Reading a minibinder's interface with a Rieske protein

Our starting design is an 82-residue minibinder that rests its second and third helices against strands and loops of a Rieske 2Fe-2S domain-containing protein from Actinomycetota. Every structure and binding effect here is predicted by computation, with none measured in a laboratory.

The target sequence: MWIDICSSEEIRKKKKVVAKHEEFNILVIFHNDQIFAFDNECVHKKRELHTGMVFKEKFVCPGHQWAFDLSTGWESVKEQGQPVYTCREVDGVVQLDLSSARVATSA

The starting binder: SRFAWRRRVLRILRRIRRERGVSRDALRTISRIQQVLREYANDDDNESILRHVLFMLDNSDLGRTVERSGDIFEVDIWLKHP

Co-folded model of the target and the binder:
């Protein structure tokens, strides 16, 4: 199920947007002309991710600095996956597929 | 050199780690910073790496200062005390 998140212009300006829809709490990130989406609750201690930062193609959690690969959600040091979602841009709108959740089990 | 700040940070963190009463949060942060500096030892992007190190310090029980003169960074770190 695809939902609208924000405009393509907005995500480029803000770089990060939190989308809350029913039970979903999702962080959407713009980086290097790509859009990524994570469950906004860190798999470690459920700290919200949105006050974190991007570093070297990873998203760093503000709580305990777990670093999740932007594409896969994989944390290579702790060997755990953060849930990720699929995004797309259609006609200047950023969309998210709520049924696309996946968790990596390896690098 | 413009990379001297990394060796200084590592030296300071080794000293702090050996102090008594260092919180679990501070020890975890120290280990993560040491890991990042080792992992990216051959990466010459000081700005990006420093920004990441400062982010980790600012989300911890550690205090810090940064002074900049051109490409040279002087970084200091300490345990925050109540």
């Amino acid at each position: 199920m695809w939902i609208d998140i924000c405009s393509s212009e907005e995500i480029r300006k803000k770089k990060k947007v939190v989308a809350k829809h029913e039970e979903f709490n999702i962080l959407v990130i713009f980086h290097n002309d790509q859009i990524f989406a994570f469950d906004n609750e860190c798999v470690h201690k459920k700290r919200e991710l949105h006050t974190g930062m991007v570093f070297k193609e990873k998203f760093v959690c503000p709580g305990h600095q777990w670093a999740f690969d932007l594409s896969t959600g994989w944390e290579s040091v702790k060997e755990q996956g953060q849930p990720v979602y699929t995004c797309r841009e259609v006609d200047g709108v950023v969309q998210l597929d709520l049924s696309s959740a996946r968790v990596a089990t390896s690098a | 050199s413009r990379f001297a700040w990394r060796r200084r940070v590592l030296r300071i963190l080794r000293r702090i780690r050996r102090e008594r009463g260092v919180s679990r949060d501070a020890l975890r942060t120290i280990s993560r910073i040491q890991q990042v500096l080792r992992e990216y030892a051959n990466d010459d992007d000081n700005e990006s790496i420093l920004r990441h190190v400062l982010f980790m310090l600012d989300n911890s029980d550690l205090g810090r200062t940064v002074e900049r003169s051109g490409d040279i960074f002087e970084v200091d770190i300490w345990l925050k005390h109540p």

From the binder's third helix, Ile49, Arg51, His52 and Phe55 cover a largely hydrophobic patch formed by the target's Gly52, Met53, Phe55, Val60 and Pro62, while Met56 lies against target Gln65. Notice that each chain has a Phe55. From the second helix, Arg28 and Arg32 hydrogen-bond to target His64 and the backbone of Gln65, Gln35 meets target Val77, and Val36 and Tyr40 lean on target Phe55. Between the helices, binder Asp43 and Asp45 form salt bridges with target Lys56.

Each candidate is made from, and compared with, the best design so far, which we call the reference.

Can we order His52Tyr without worrying about losing binding? Yes, binding is predicted to improve. Like the histidine, the tyrosine sits on target Met53, Phe55 and Val60, and its larger ring probably covers this greasy surface better. The gain comes even though binder Arg28 and Arg32 lose their hydrogen bonds and Val36 leaves target Phe55. This candidate becomes the reference.

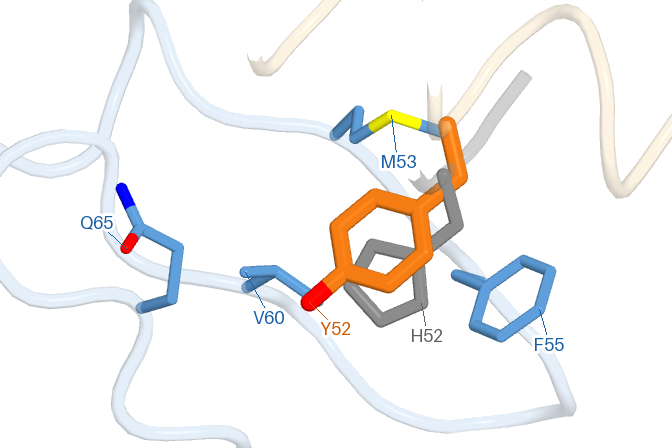
His52Tyr beside target Met53, Phe55, Val60 and Gln65, with the old side chain gray, the new one orange and the target's residues blue. The close-ups each come from a single predicted structure, whose polar contacts are dashed; some don't hold up in repeat predictions, and the text doesn't count them.

Would Arg51Trp with Asn59Leu help or hurt the interaction? Neither, really, in the prediction. Both lie on the third helix. Arg51 rests on target Met53, which the tryptophan only grazes. Asn59 only brushes target Arg47 and Pro62, whereas leucine settles against Pro62 and Gln65. A loss and a gain may be cancelling, and the reference stays.

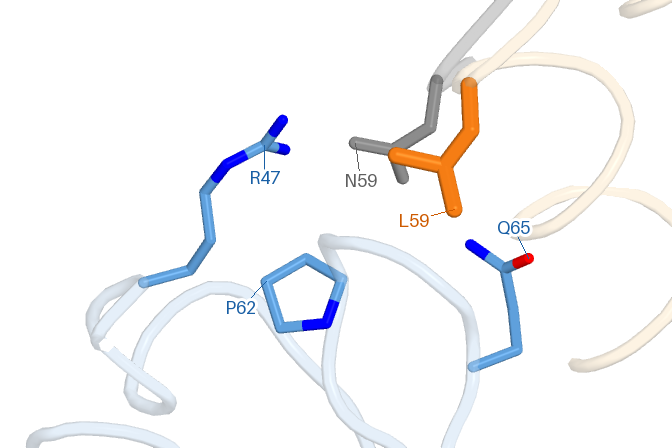
Asn59Leu with target Arg47, Pro62 and Gln65.

Is Arg32Asn with Asp43His an improvement or a regression? Neither; its predicted binding is on par. Asn32 makes a hydrogen bond to target Gln65, which the arginine hardly reaches, and binder Asn59 comes to rest on target Pro62. His43, however, gives up the salt bridge to target Lys56. The new contacts may offset that loss. We keep neither mutation.

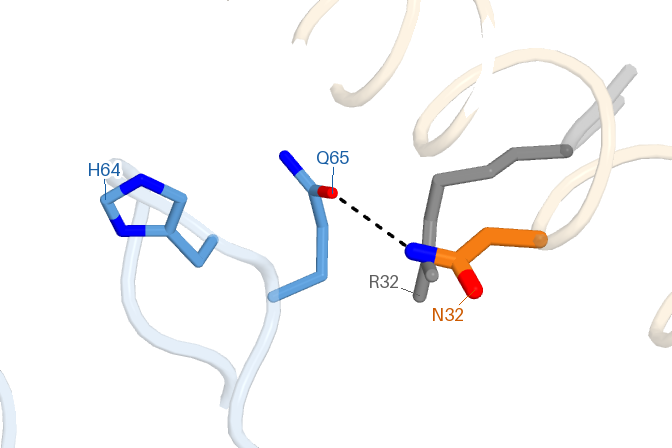
Arg32Asn with target His64 and Gln65.

Is it safe to order Tyr52Phe together with Phe55Pro? No, predicted binding drops sharply, and no reliable bound arrangement emerges. In the reference, these binder residues cover the hydrophobic patch, with Phe55 on target Gly52, Met53 and Pro62. Proline lacks the backbone hydrogen a helix needs, making it the likelier culprit, but the pair cannot settle that. Both are dropped.

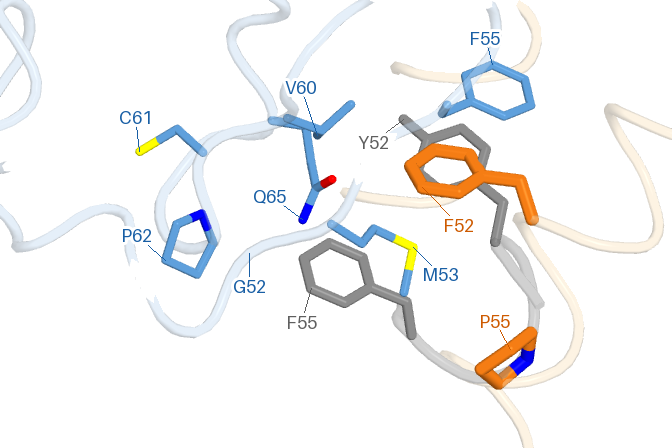
Tyr52Phe and Phe55Pro with target Gly52, Met53, Phe55, Val60, Pro62 and Gln65.

Would Phe55Met with Asn59Lys help or hurt? Hurt, and badly, by the prediction. One mutation replaces the ring on target Gly52, Met53 and Pro62 with a flexible chain, and the other puts a positive charge near target Arg47. The complex is too uncertain to show new contacts, so this candidate alone cannot assign blame. The reference stands.

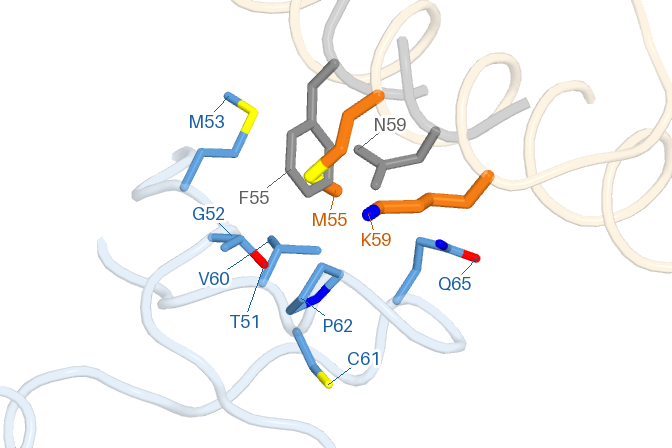
Phe55Met and Asn59Lys with target Thr51, Gly52, Met53, Val60 and Pro62.

Is Phe55Met alone an improvement or a regression? A large predicted improvement. Methionine keeps the ring's contacts with target Gly52, Met53 and Pro62 and adds Val60, perhaps because it can bend to fit an uneven surface. Binder Arg32 and Tyr52 now also lie against target Gln65, and Ser48 against target Phe55. This is our new reference, and it points to Asn59Lys as the trouble in the previous pair.

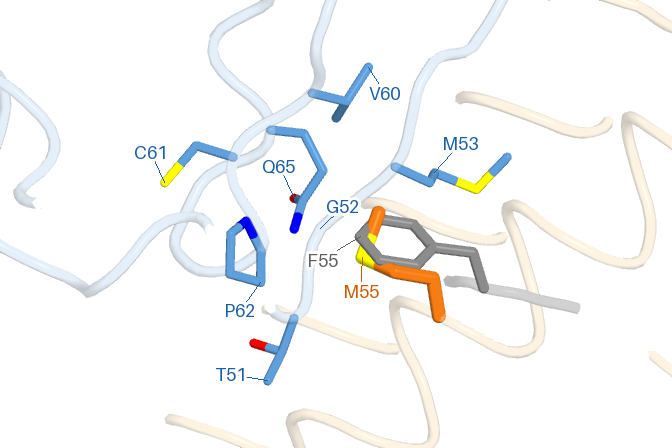
Phe55Met with target Thr51, Gly52, Met53, Val60, Pro62 and Gln65.

Can we order Tyr52Trp without fear for binding? No, binding is expected to fall steeply. Tyr52 fits against target Phe55, Val60 and Gln65, but with tryptophan the binder finds no dependable placement. Since tyrosine beats histidine here, we infer that the site welcomes a six-membered ring but lacks room for a fused pair. Tyrosine stays.

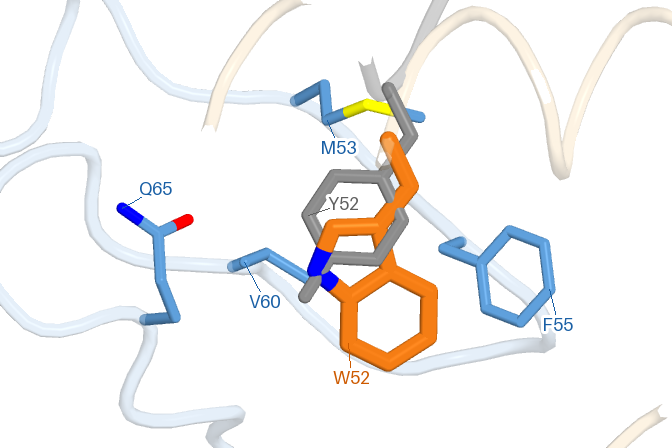
Tyr52Trp with target Met53, Phe55, Val60 and Gln65.

Would Ile49Val help or hurt? Neither, really; modelled binding is about the same. Ile49, on the third helix, presses against target Phe55. Valine, one carbon smaller, only skims that ring, yet its branched hydrophobic side chain apparently suffices. The reference keeps isoleucine.

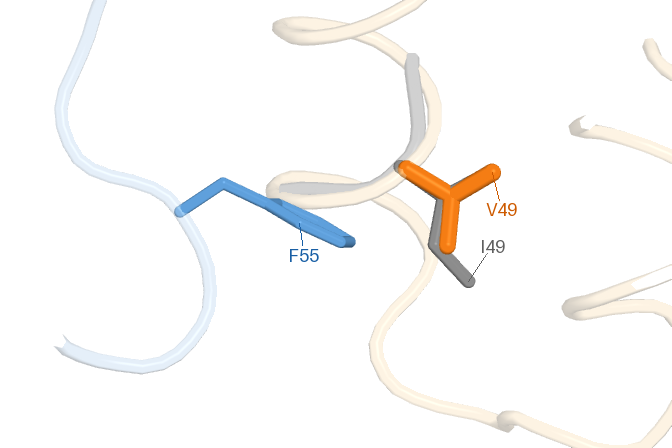
Ile49Val with target Phe55.

Is Ile49Ala an improvement or a regression? A large predicted regression, with no trustworthy model of the complex. A lone methyl group probably removes too much bulk beside target Phe55, and may also loosen the binder's own packing. So this position tolerates a trim to valine but no cut as deep as alanine, and isoleucine remains.

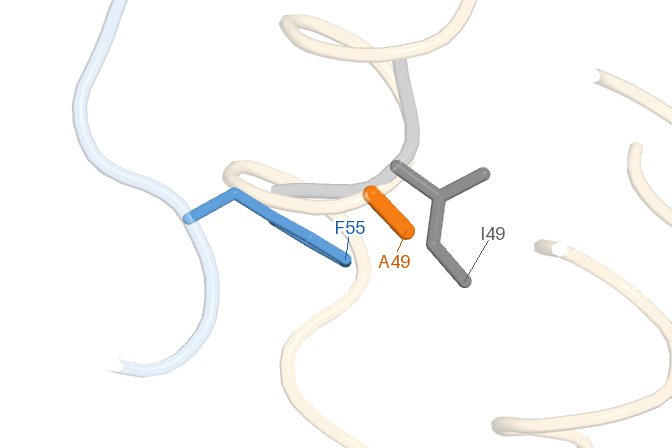
Ile49Ala with target Phe55.

Can we order Leu10Arg with Leu57Ile and expect to keep binding? Yes, predicted binding improves. Neither position 10, on the first helix, nor position 57, on the third, holds a steady contact with the target before or after. The contacts therefore do not explain the gain, and we cannot credit either mutation alone. Both enter the reference.

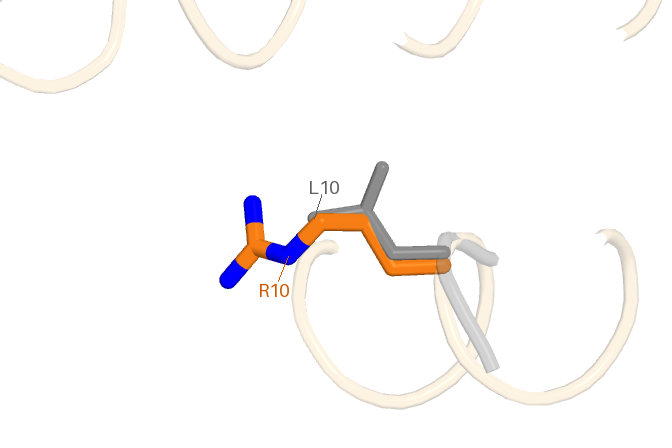
Leu10Arg, with no target residue close enough to be drawn.

Would Tyr40Asn help or hurt the interaction? Hurt, according to the prediction. The tyrosine, on the second helix, lies against target Phe55 and Lys56. Asparagine still touches Phe55 and gains a hydrogen bond to Lys56, but that seems a poor exchange for a broad ring against the lysine's carbon chain. We retain Tyr40.

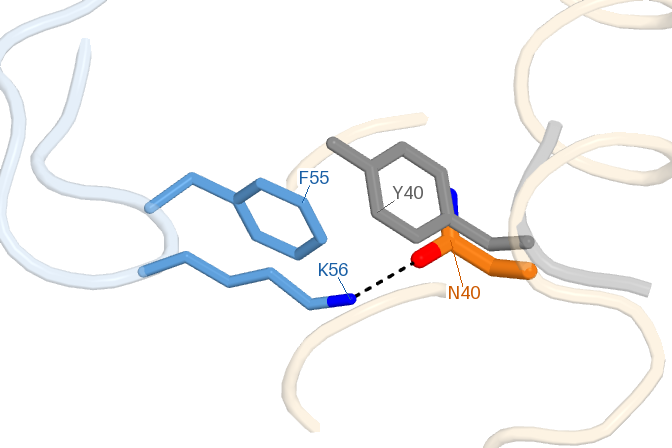
Tyr40Asn with target Phe55 and Lys56.

Is Asp43Asn an improvement or a regression? A large regression in predicted binding. Asparagine has nearly the same shape but no charge, and the salt bridge to target Lys56 fades to a glancing touch. Binder Ile49 also comes off target Phe55. The charge probably anchors this loop in the present reference, although the earlier Asp43His pair suggests that its loss can be absorbed in another setting. Asp43 stays.

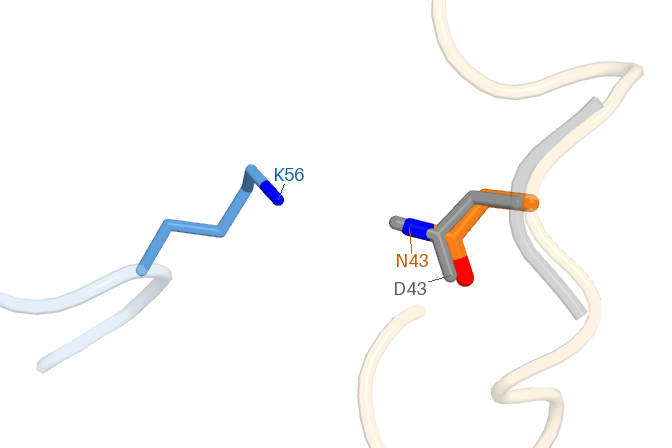
Asp43Asn with target Lys56.

Can we order Asp43Asn with Asp76Glu without losing binding? No, binding likely drops, though the predicted fall is smaller than for Asp43Asn alone. Again Asn43 scarcely meets target Lys56. Position 76, on the binder's second strand, has no lasting target contact with either acid, so it is unclear why the fall is softer. The reference is unchanged.

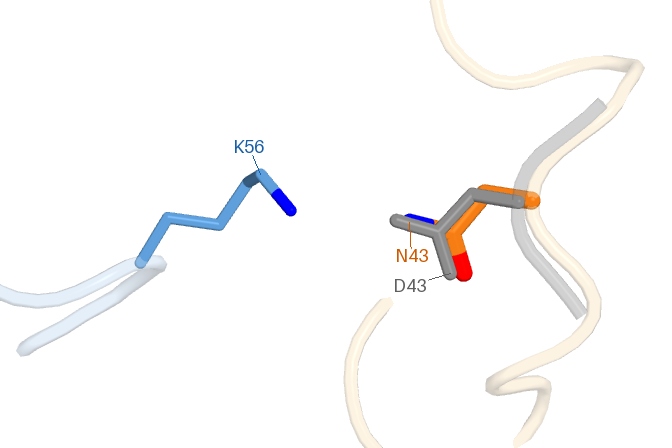
Asp43Asn, from the candidate that also carries Asp76Glu, with target Lys56.

Would Ser48Met help or hurt? Hurt, the prediction says. Serine and methionine both rest on target Phe55 from the third helix, so the contacts offer no clear explanation. The longer side chain may crowd a spot where a small one fits. We keep serine.

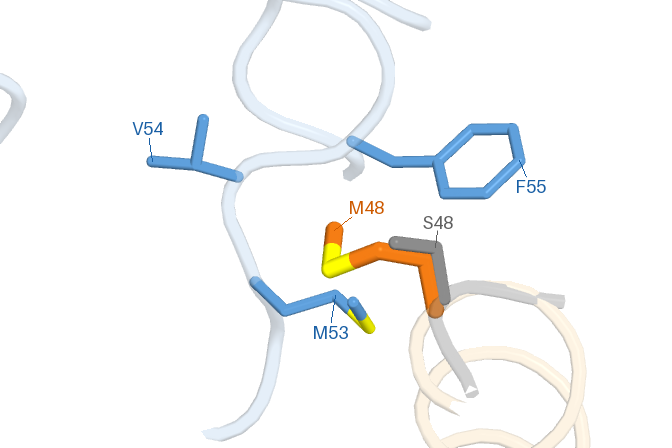
Ser48Met with target Met53, Val54 and Phe55.

Is Val36Thr with Asp43Asn an improvement or a regression? A large predicted regression. Position 36, on the second helix, makes no steady target contact as either residue. The bridge to target Lys56 is lost and binder Ile49 leaves target Phe55, just as with Asp43Asn alone, which is probably enough to explain the result. Neither mutation is kept.

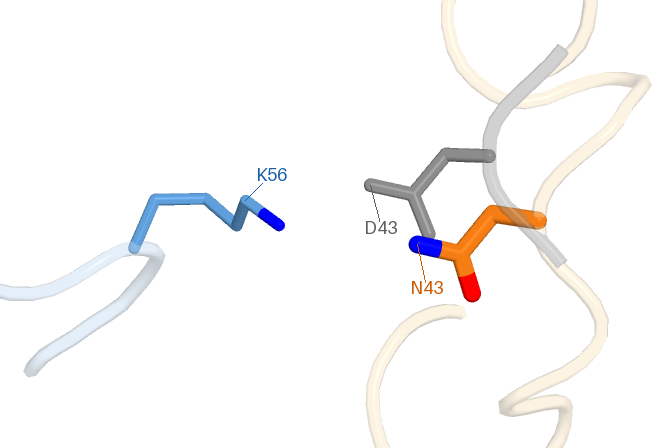
Asp43Asn, from the candidate that also carries Val36Thr, with target Lys56.

Can we order Asn59Lys alone without worry? No, predicted binding falls a long way. In the current reference, Asn59 hydrogen-bonds to target Arg47 and to both the side chain and backbone of Thr51, while resting on Pro62. Lysine keeps a bond to Thr51 and the Pro62 contact but loses the rest. Its length and likely repulsion from Arg47 would also explain why lysine fares badly twice while neutral leucine passes in an earlier pair. Asn59 remains.

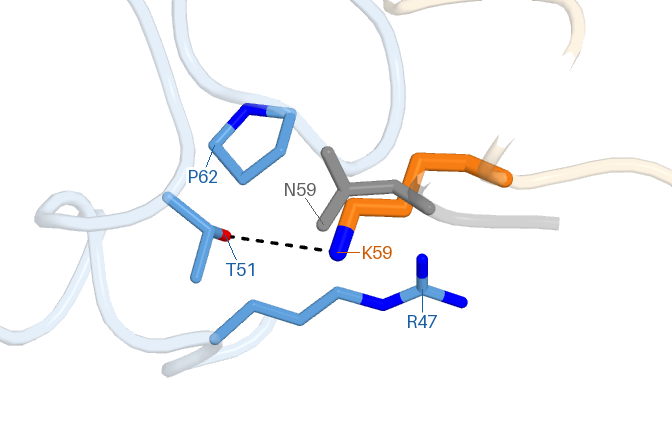
Asn59Lys with target Arg47, Thr51 and Pro62.

Would Val66Leu with Asp76Glu help or hurt? Neither, really; computed binding holds steady. These conservative mutations sit on the binder's two strands, and neither position steadily touches the target before or after. Binder Asn59 gains a hydrogen bond from its backbone to target Arg47, without evident benefit. The reference stays.

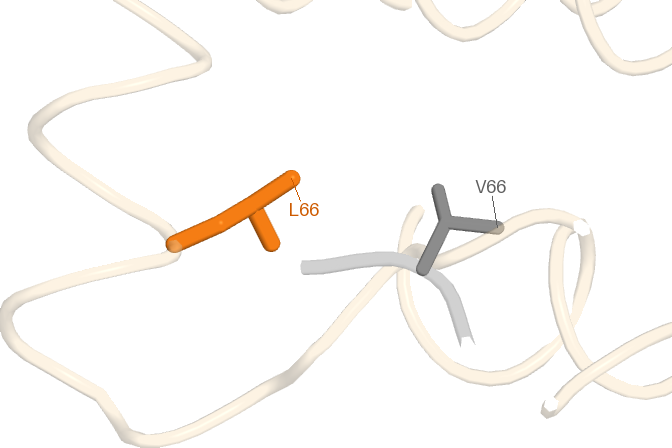
Val66Leu, with the old binder laid onto the new pose and no target residue close enough to be drawn.

Is Arg28Tyr with Arg32Lys an improvement or a regression? A predicted improvement. On the second helix, Arg28 hardly reaches target His64, whereas tyrosine lies against it. Lys32 still rests on target Gln65 but lacks the hydrogen bond that Arg32 makes in the reference. The meeting of two rings is a plausible source of the gain, though the mutations are not separated. Both join the reference.

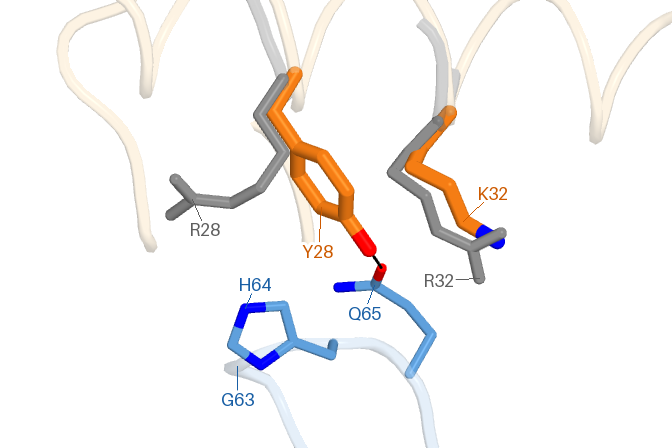
Arg28Tyr and Arg32Lys with target Gly63, His64 and Gln65.

Can we order Tyr28Ile without worrying about binding? No, binding is expected to drop. Isoleucine loses hold of target His64, and new hydrogen bonds from binder Lys32 to target Gln65 and the backbone of Gly63 do not compensate. This suggests that the reach and flat face of the ring matter more than hydrophobic character alone. Tyr28 stays.

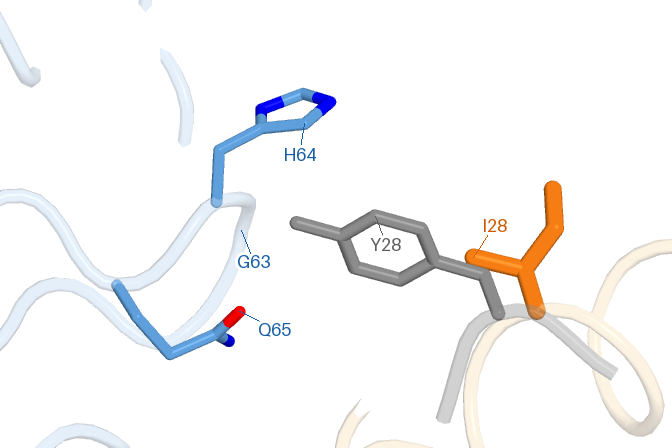
Tyr28Ile with target Gly63, His64 and Gln65.

Our best design overall thus carries Leu10Arg, Arg28Tyr, Arg32Lys, His52Tyr, Phe55Met and Leu57Ile. Its interface is modelled with confidence, and its predicted binding is far better than that of the start.

The final binder: SRFAWRRRVRRILRRIRRERGVSRDALYTISKIQQVLREYANDDDNESILRYVLMMIDNSDLGRTVERSGDIFEVDIWLKHP

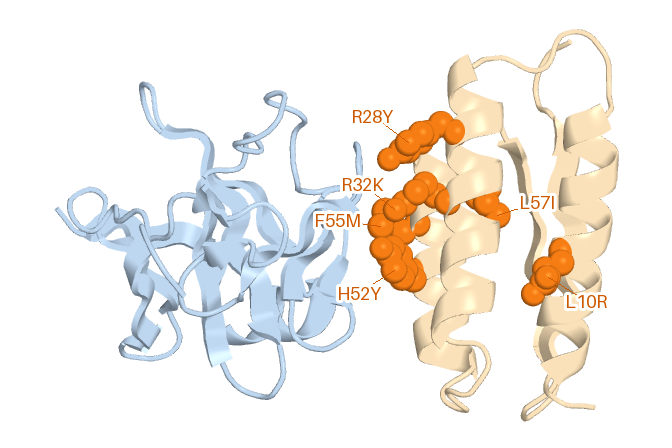
The whole final complex, with the target pale blue, the binder pale orange and the side chains that differ from the start as orange spheres.

So what does this target want from a binder? The predictions favor well-fitted cover for its hydrophobic patch: tyrosine at binder position 52 over target Met53, Phe55, Val60 and Gln65, flexible methionine at 55 over target Gly52, Met53, Val60 and Pro62, and isoleucine or valine at 49 beside target Phe55. Binder Arg51 borders target Met53, while Lys32 and Met56 border target Gln65. Around the rim, they favor aromatic rings at 28 and 40, against target His64 and against Phe55 and Lys56 respectively, a negative charge at 43 for target Lys56, and a compact, neutral asparagine at 59 for target Arg47 and Thr51.

They disfavor extra bulk as tryptophan at 52 or methionine at 48, alanine at 49, isoleucine at 28, asparagine at 40 or 43, lysine at 59, and probably proline within the third helix. Across these predictions, an added hydrogen bond is no guarantee of a gain, and fit and charge are the better guides.